Q: The target is a monooxygenase from Pseudomonadota, and the binder is a 73-residue minibinder.

Target sequence: MHIVQINYRRPDMPKAEWEARYTDERARQFLDVPGLLWKIWLDGEEERLAGGIYLFADRASAEAYAGGPIVARMQANPDFAEVSVRVFAVRRRMSEITRAPIDFDRLAAE

Starting design: MKKRASLSPEEKKEALAAIKRALRAIENGDPGKGNKILFAMSMKYPLPAKEYVKFLEKNLSEKQLNLIDSLYI

The two are predicted to dock like this:
């Protein structure tokens, strides 16, 4: 299992206007991302930081999303500053000890 | 993942055809199919982000680019 971590400085606009982008329908579109198991949506609150933590089933899925055309378009958008895209392998044992919300056995159940 | 510097003319034609199939799927209300096609393309053609942007902007209209942009945040 692999995590894609995306962080950025959100566009320079009123926070209420930015918050209007967080709709149920936009969240549901992420259910179509191949290999995505879940996404944690991040709010920098008083700061203009935002981002997401994406759990992928495998390295190939994580790297295909992180290095794909969708994320590349975001990185090219001048309204988004300081865009950071990083891919990490999940350390299973340490994550289990600290009760990470990750079903490491979902693939083994078959 | 090892990034490639560029695509051959034949590879560019194939990648553009795949992108256009993905865009039609998104327009037809099936973004899941669009995502799968773009995903497969990114595995086959792992370009640097700047090269992806140049390729997309050179070959797609603003409407088509906005369809891809609808898939991120």
């Amino acid at each position: 299992m692999h995590i894609v971590q995306i962080n950025y400085r959100r566009p320079d606009m009123p926070k209420a206007e930015w918050e209007a982008r967080y709709t149920d329908e936009r969240a549901r579109q992420f259910l179509d991302v191949p290999g995505l198991l879940w996404k944690i949506w991040l709010d920098g609150e008083e700061e203009r930081l935002a981002g997401g933590i994406y759990l992928f089933a495998d390295r190939a899925s994580a790297e295909a999303y992180a290095g794909g055309p969708i994320v590349a378009r975001m990185q090219a958008n001048p309204d988004f500053a300081e865009v950071s895209v990083r891919v990490f392998a999940v350390r299973r044992r340490m994550s289990e000890i600290t009760r990470a919300p990750i079903d490491f056995d979902r693939l083994a159940a078959e | 993942m090892k990034k490639r510097a560029s695509l051959s003319p034949e590879e560019k034609k194939e990648a553009l055809a795949a992108i256009k199939r993905a865009l039609r799927a998104i327009e037809n209300g099936d973004p899941g199919k669009g995502n799968k096609i773009l995903f497969a393309m990114s595995m086959k053609y792992p370009l640097p982000a700047k090269e992806y942007v140049k390729f997309l902007e050179k070959n797609l209209s603003e409407k088509q680019l906005n369809l891809i942009d609808s898939l991120y945040i």

How does this design sit on the target?

A: Every structure and binding effect described here is computed, with none measured. The binder's second helix lays L38, F39 and M43 across a surface that includes target P34, A64, P69 and I70. Its third and fourth helices gather around target R73, which forms salt bridges with binder E57 and D69. At the binder's tail, Y72 and I73 reach a largely aromatic region around target W18, Y22 and F80.

Q: What does L56M do in the binder's third helix?

A: This design scores above the start and becomes the current lead. Methionine lies against target P69 and R73, just as leucine does. Its flexible, unbranched chain may fit there more comfortably, though the unchanged partners leave the gain unexplained.

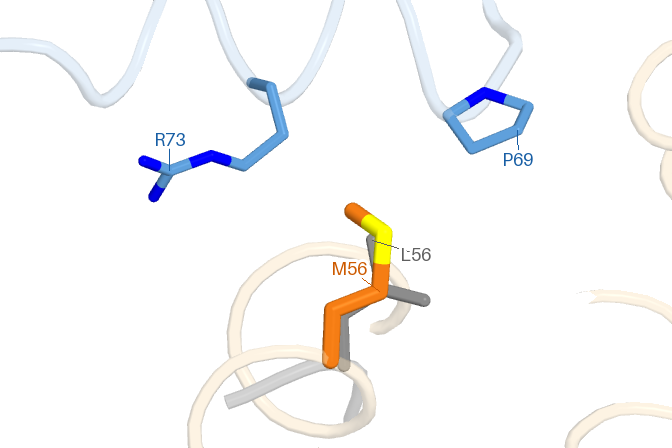
L56M beside target P69 and R73, with the old side chain in gray, the new one in orange and target residues in blue. These views use one predicted model apiece and draw its polar contacts as dashes; only those that persist from model to model count as bonds in the text.

Q: With M56 in place, what about I73P at the binder's C-terminus?

A: It is predicted to be damaging. Isoleucine rests against target W18, R21, Y22 and R26, with backbone hydrogen bonds to K39 and Y54. Proline instead meets target I6, Y65 and M74 and makes a backbone bond to R26. Its rigid ring probably redirects the tail, since binder Y72 also loses its hydrogen bond to target N77.

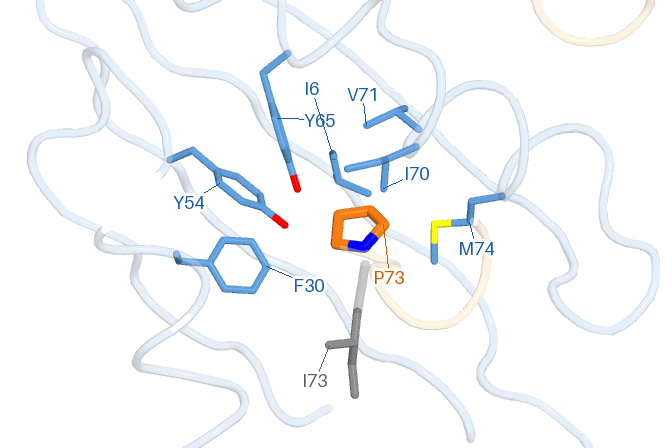
I73P with target residues including I6, Y54, Y65 and M74.

Q: How does K36Y fare in the second helix?

A: It scores below the current lead. Lysine only grazes target D32 and P34, while tyrosine settles against P34. The replacement removes a positive charge near target D32, and binder D30 now lies close to that acid, so repulsion may outweigh the added packing.

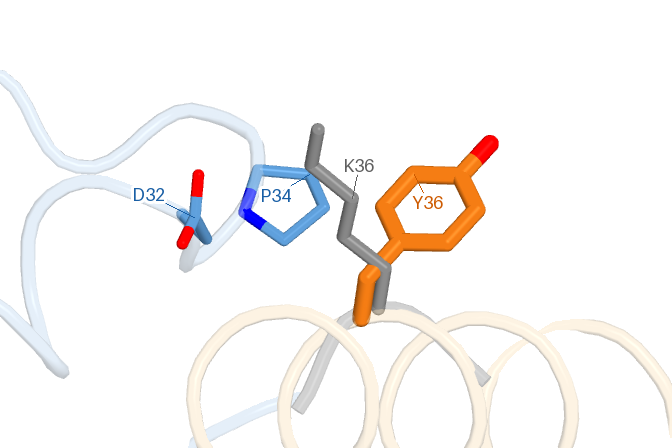
K36Y near target D32 and P34.

Q: And L38W, on the same helix?

A: The design falls far below the current lead. Leucine covers target P69 and I70, whereas the tryptophan design cannot be placed on the target with any certainty. A plausible reading is that this closely fitting spot has no room for a double ring.

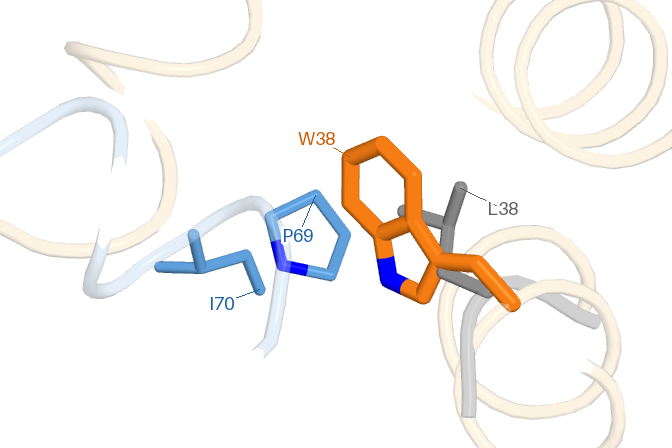
L38W with target P69 and I70.

Q: What happens with K3Y in the binder's N-terminal loop?

A: That replacement is predicted to be damaging. Lysine skims target G67, and tyrosine makes only glancing contact with E63 and G67. The ring finds little surface to bury itself against, but contacts this faint offer no firm explanation.

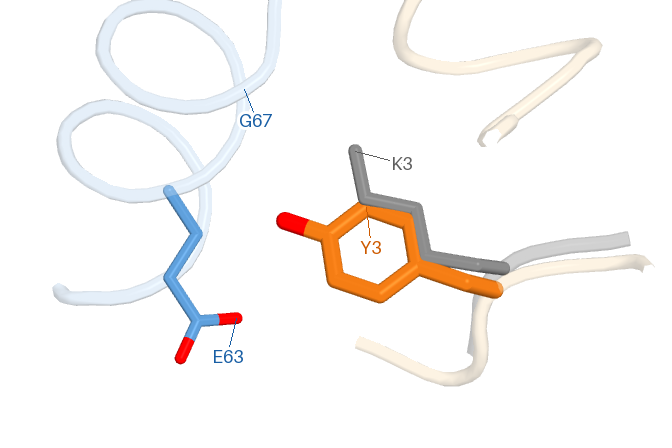
K3Y near target E63 and G67.

Q: What about E57L in the third helix?

A: It scores below the current lead. Glutamate forms a salt bridge with target R73, while leucine finds no lasting partner, and binder Y72 also loses touch with R73. The position appears to need a charge that complements the arginine.

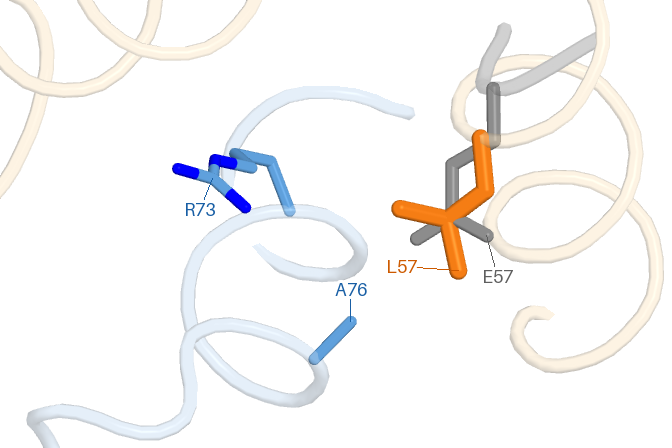
E57L with target R73 and A76.

Q: How does F39I turn out in the second helix?

A: It is predicted to be strongly advantageous, and the current lead now carries I39 with M56. Phenylalanine touches target P34, S61 and A64. Isoleucine keeps P34 and A64 but exchanges the polar S61 for Y65 and I70, while binder N35 comes against target V33. The compact, branched side chain probably lets the helix seat better on this hydrophobic patch.

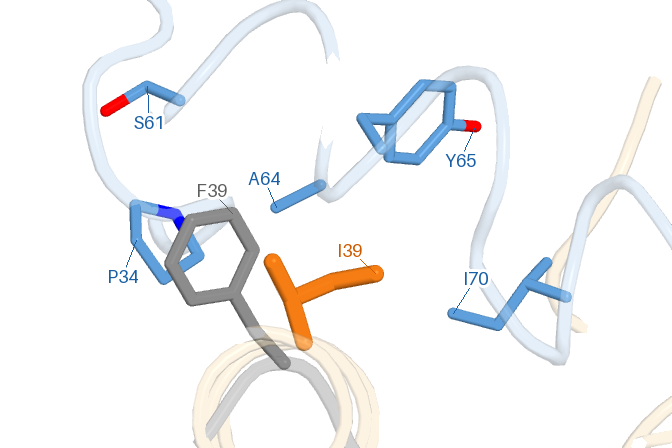
F39I among target P34, S61, A64, Y65 and I70.

Q: What does Y72F do in the binder's tail?

A: This design scores below the current lead. Tyrosine contacts target I70, R73, M74 and F80, hydrogen-bonds to N77 and makes a backbone bond to R26. Phenylalanine retains only I70 and M74. The two differ by just a hydroxyl, which suggests that its bond to N77 holds the ring in position for the other contacts.

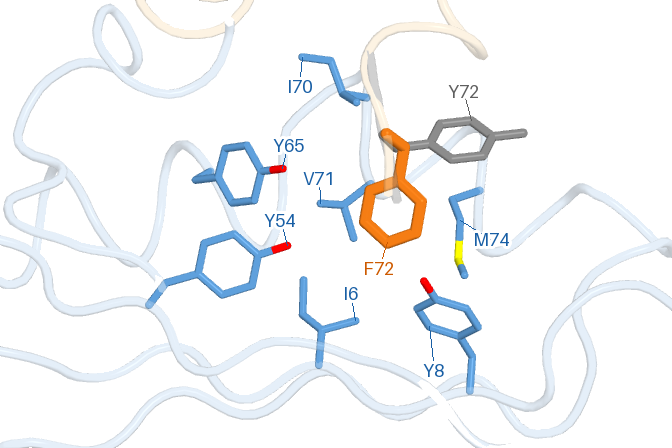
Y72F with target residues including Y65, I70 and M74.

Q: How does I73P behave with I39 present?

A: Here it is predicted to be tolerated, scoring about level with the current lead, which keeps I73. Proline again trades the patch around target W18 and Y22 for I6, Y65 and M74, now with backbone bonds to Y8 and R26. This time binder Y72 picks up target W18 and R26, which may compensate. The effect of a replacement can depend on the rest of the design.

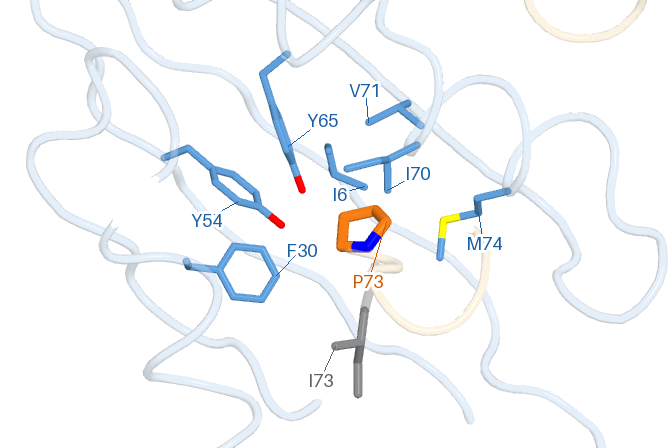
I73P with target residues including I6, F30, Y65 and M74.

Q: And M1Y, at the other end of the binder?

A: The prediction is that it is damaging. Methionine lies on target A60 and A64, and its backbone hydrogen-bonds to E63. Tyrosine merely leans on E63. A flexible chain may follow the surface of those small alanines better than a flat ring.

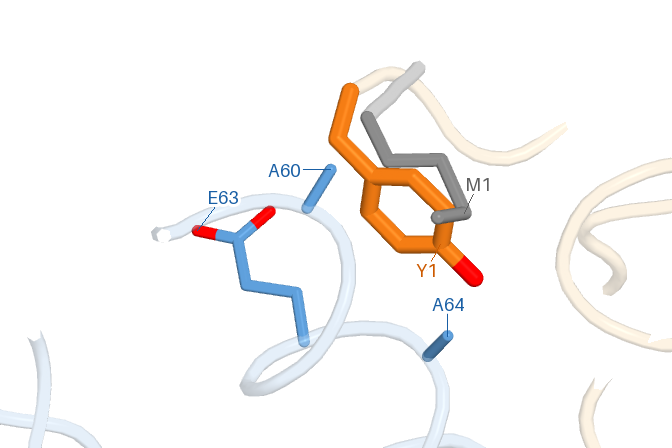
M1Y beside target A60, E63 and A64.

Q: What comes of K36V in the second helix?

A: It scores far below the current lead. Both residues touch target D32, but valine cannot complement its charge and is also less suited to a helix. Binder I39 loses target A64, binder M43 loses target S61, and binder L71 loses a backbone bond to target Q29, so the disturbance seems to spread.

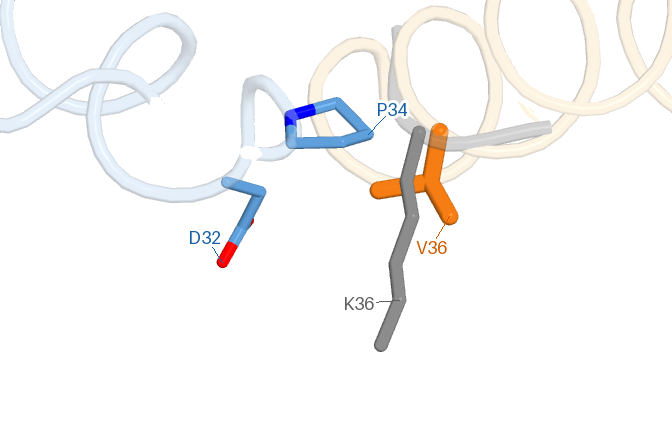
K36V next to target D32 and P34.

Q: What about E57W in the third helix?

A: Tryptophan is predicted to be damaging. The glutamate's salt bridge to target R73 disappears, and the ring makes no consistent contact in return. Leucine and tryptophan differ considerably in size yet both score lower, which points to the missing charge.

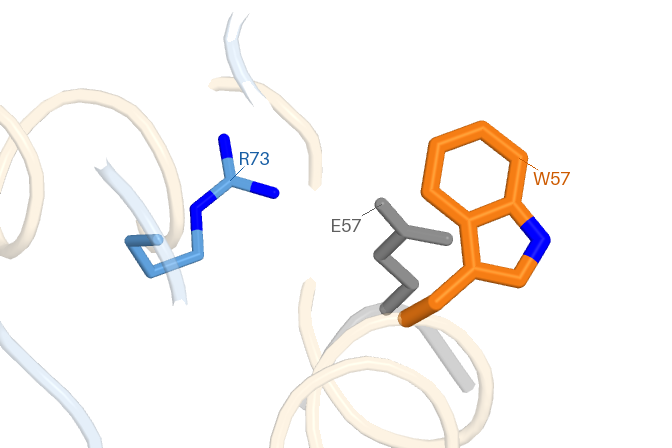
E57W with target R73.

Q: How does Y52L compare, on that same helix?

A: It comes in below the current lead. Leucine touches target G68 and P69, as tyrosine does, but binder M1 loses its hold on target A60, E63 and A64. Glycine and proline offer a shallow surface that may suit a broad ring, although the local contacts do not settle the cause.

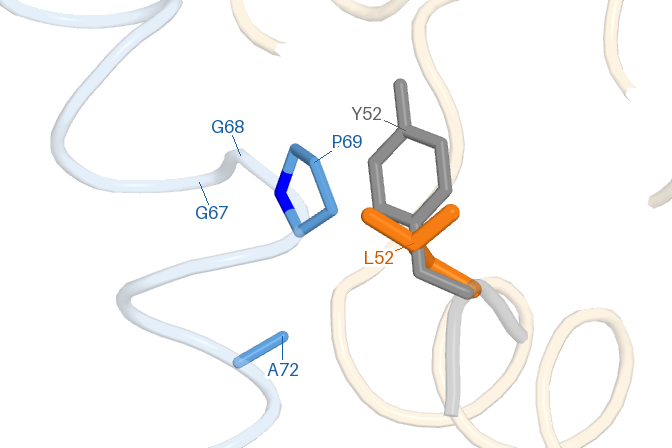
Y52L against target G67, G68, P69 and A72.

Q: And K36R in the second helix?

A: Arginine is predicted to be tolerated, with essentially no change, and the current lead keeps lysine. Both lie against target D32. Since tyrosine and valine score lower while arginine holds level, positive charge is probably what matters here.

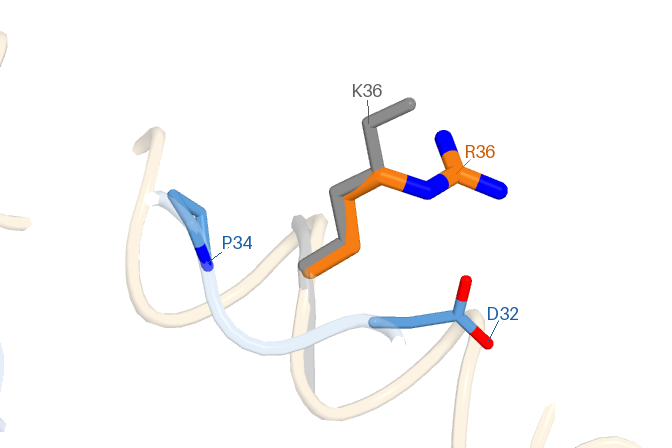
K36R beside target D32 and P34.

Q: What does I73W do at the C-terminus?

A: The design scores below the current lead. Tryptophan keeps isoleucine's contacts with target W18, R21, Y22 and R26, loses W41, and adds Y8, M74 and F80. The wider reach does not explain the drop. The bulky ring may fit awkwardly even while touching more of the target.

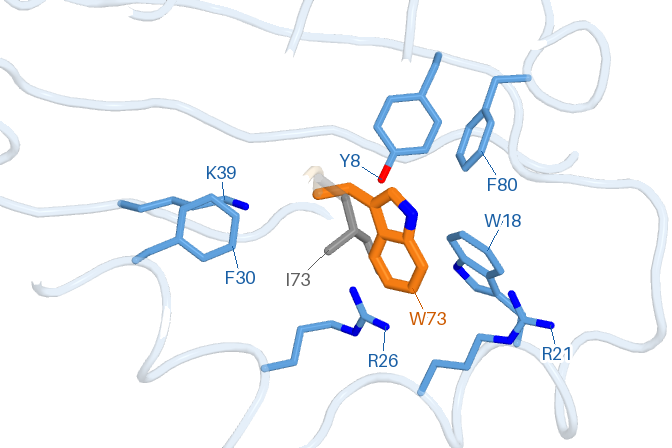
I73W among target residues including Y8, W18, R21, R26 and F80.

Q: What about S70K in the fourth helix?

A: It is predicted to be damaging. Serine's backbone hydrogen bonds to target R26 and Q29 persist with lysine, but binder E57 loses its salt bridge to target R73, and binder L71 loses its backbone bond to target Q29. A long, positive side chain near target R26 may nudge the binder out of position.

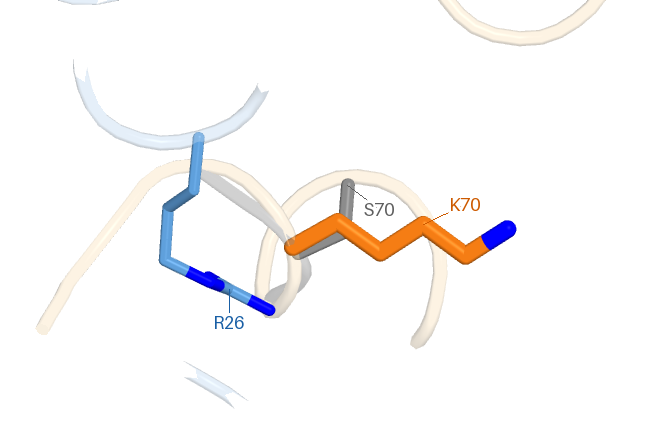
S70K near target R26.

Q: How does N35M fare in the second helix?

A: It scores above the current lead and is carried forward. Asparagine touches only target V33, while methionine spans Q29, F30, V33 and I70, and binder I39 gains target V33 too. The longer, nonpolar chain seems to extend the hydrophobic patch around I39, enough to offset a lost backbone bond between binder Y72 and target R26.

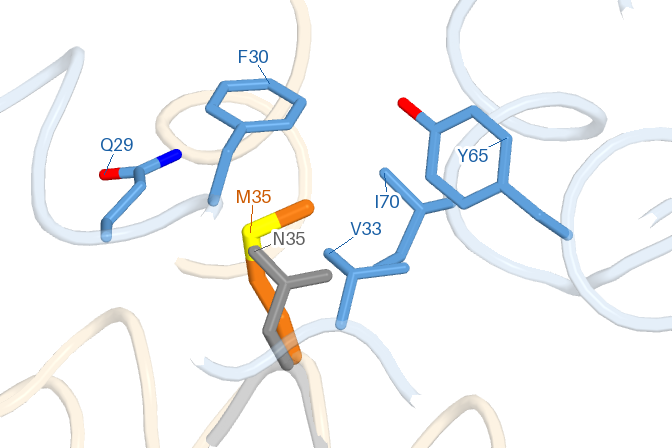
N35M among target Q29, F30, V33, Y65 and I70.

Q: Which design ranks highest overall?

A: The one combining N35M, F39I and L56M. It scores far above the start, and its interface is predicted with confidence.

Its sequence: MKKRASLSPEEKKEALAAIKRALRAIENGDPGKGMKILIAMSMKYPLPAKEYVKFMEKNLSEKQLNLIDSLYI

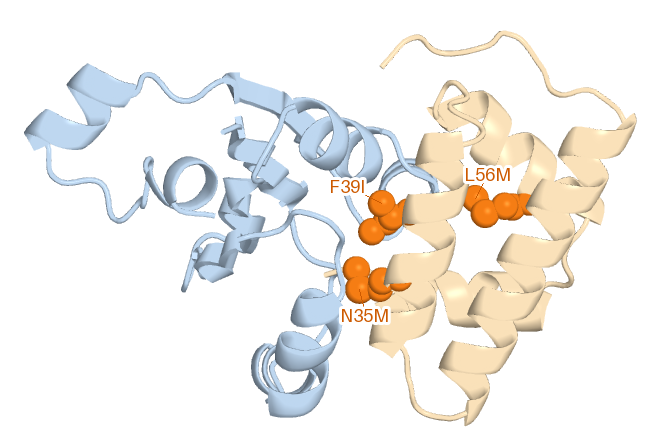
The whole final complex, with the target in pale blue, the binder in pale orange and side chains that differ from the start as orange spheres.

Q: So what does this target want from a binder?

A: The predictions favor medium-sized nonpolar side chains on the second helix, with binder M35, L38 and I39 covering the surface around target V33, Y65, P69 and I70. On the third helix they favor tyrosine at binder position 52, over target G68 and P69, and methionine at 56, against target P69 and R73.

Around that core they favor complementary charges: lysine or arginine at binder position 36 beside target D32, and glutamate at 57 facing target R73. In the tail, binder Y72 supplies both a ring for packing and a hydroxyl for target N77. Isoleucine suits position 73, where proline is tolerated only in the design carrying I39.

They disfavor removing those charges or that hydroxyl, placing lysine at binder position 70, and introducing large aromatic rings at 1, 3, 36, 38, 57 or 73. For predicted binding to this surface, fit and charge appear to count for more than side-chain size.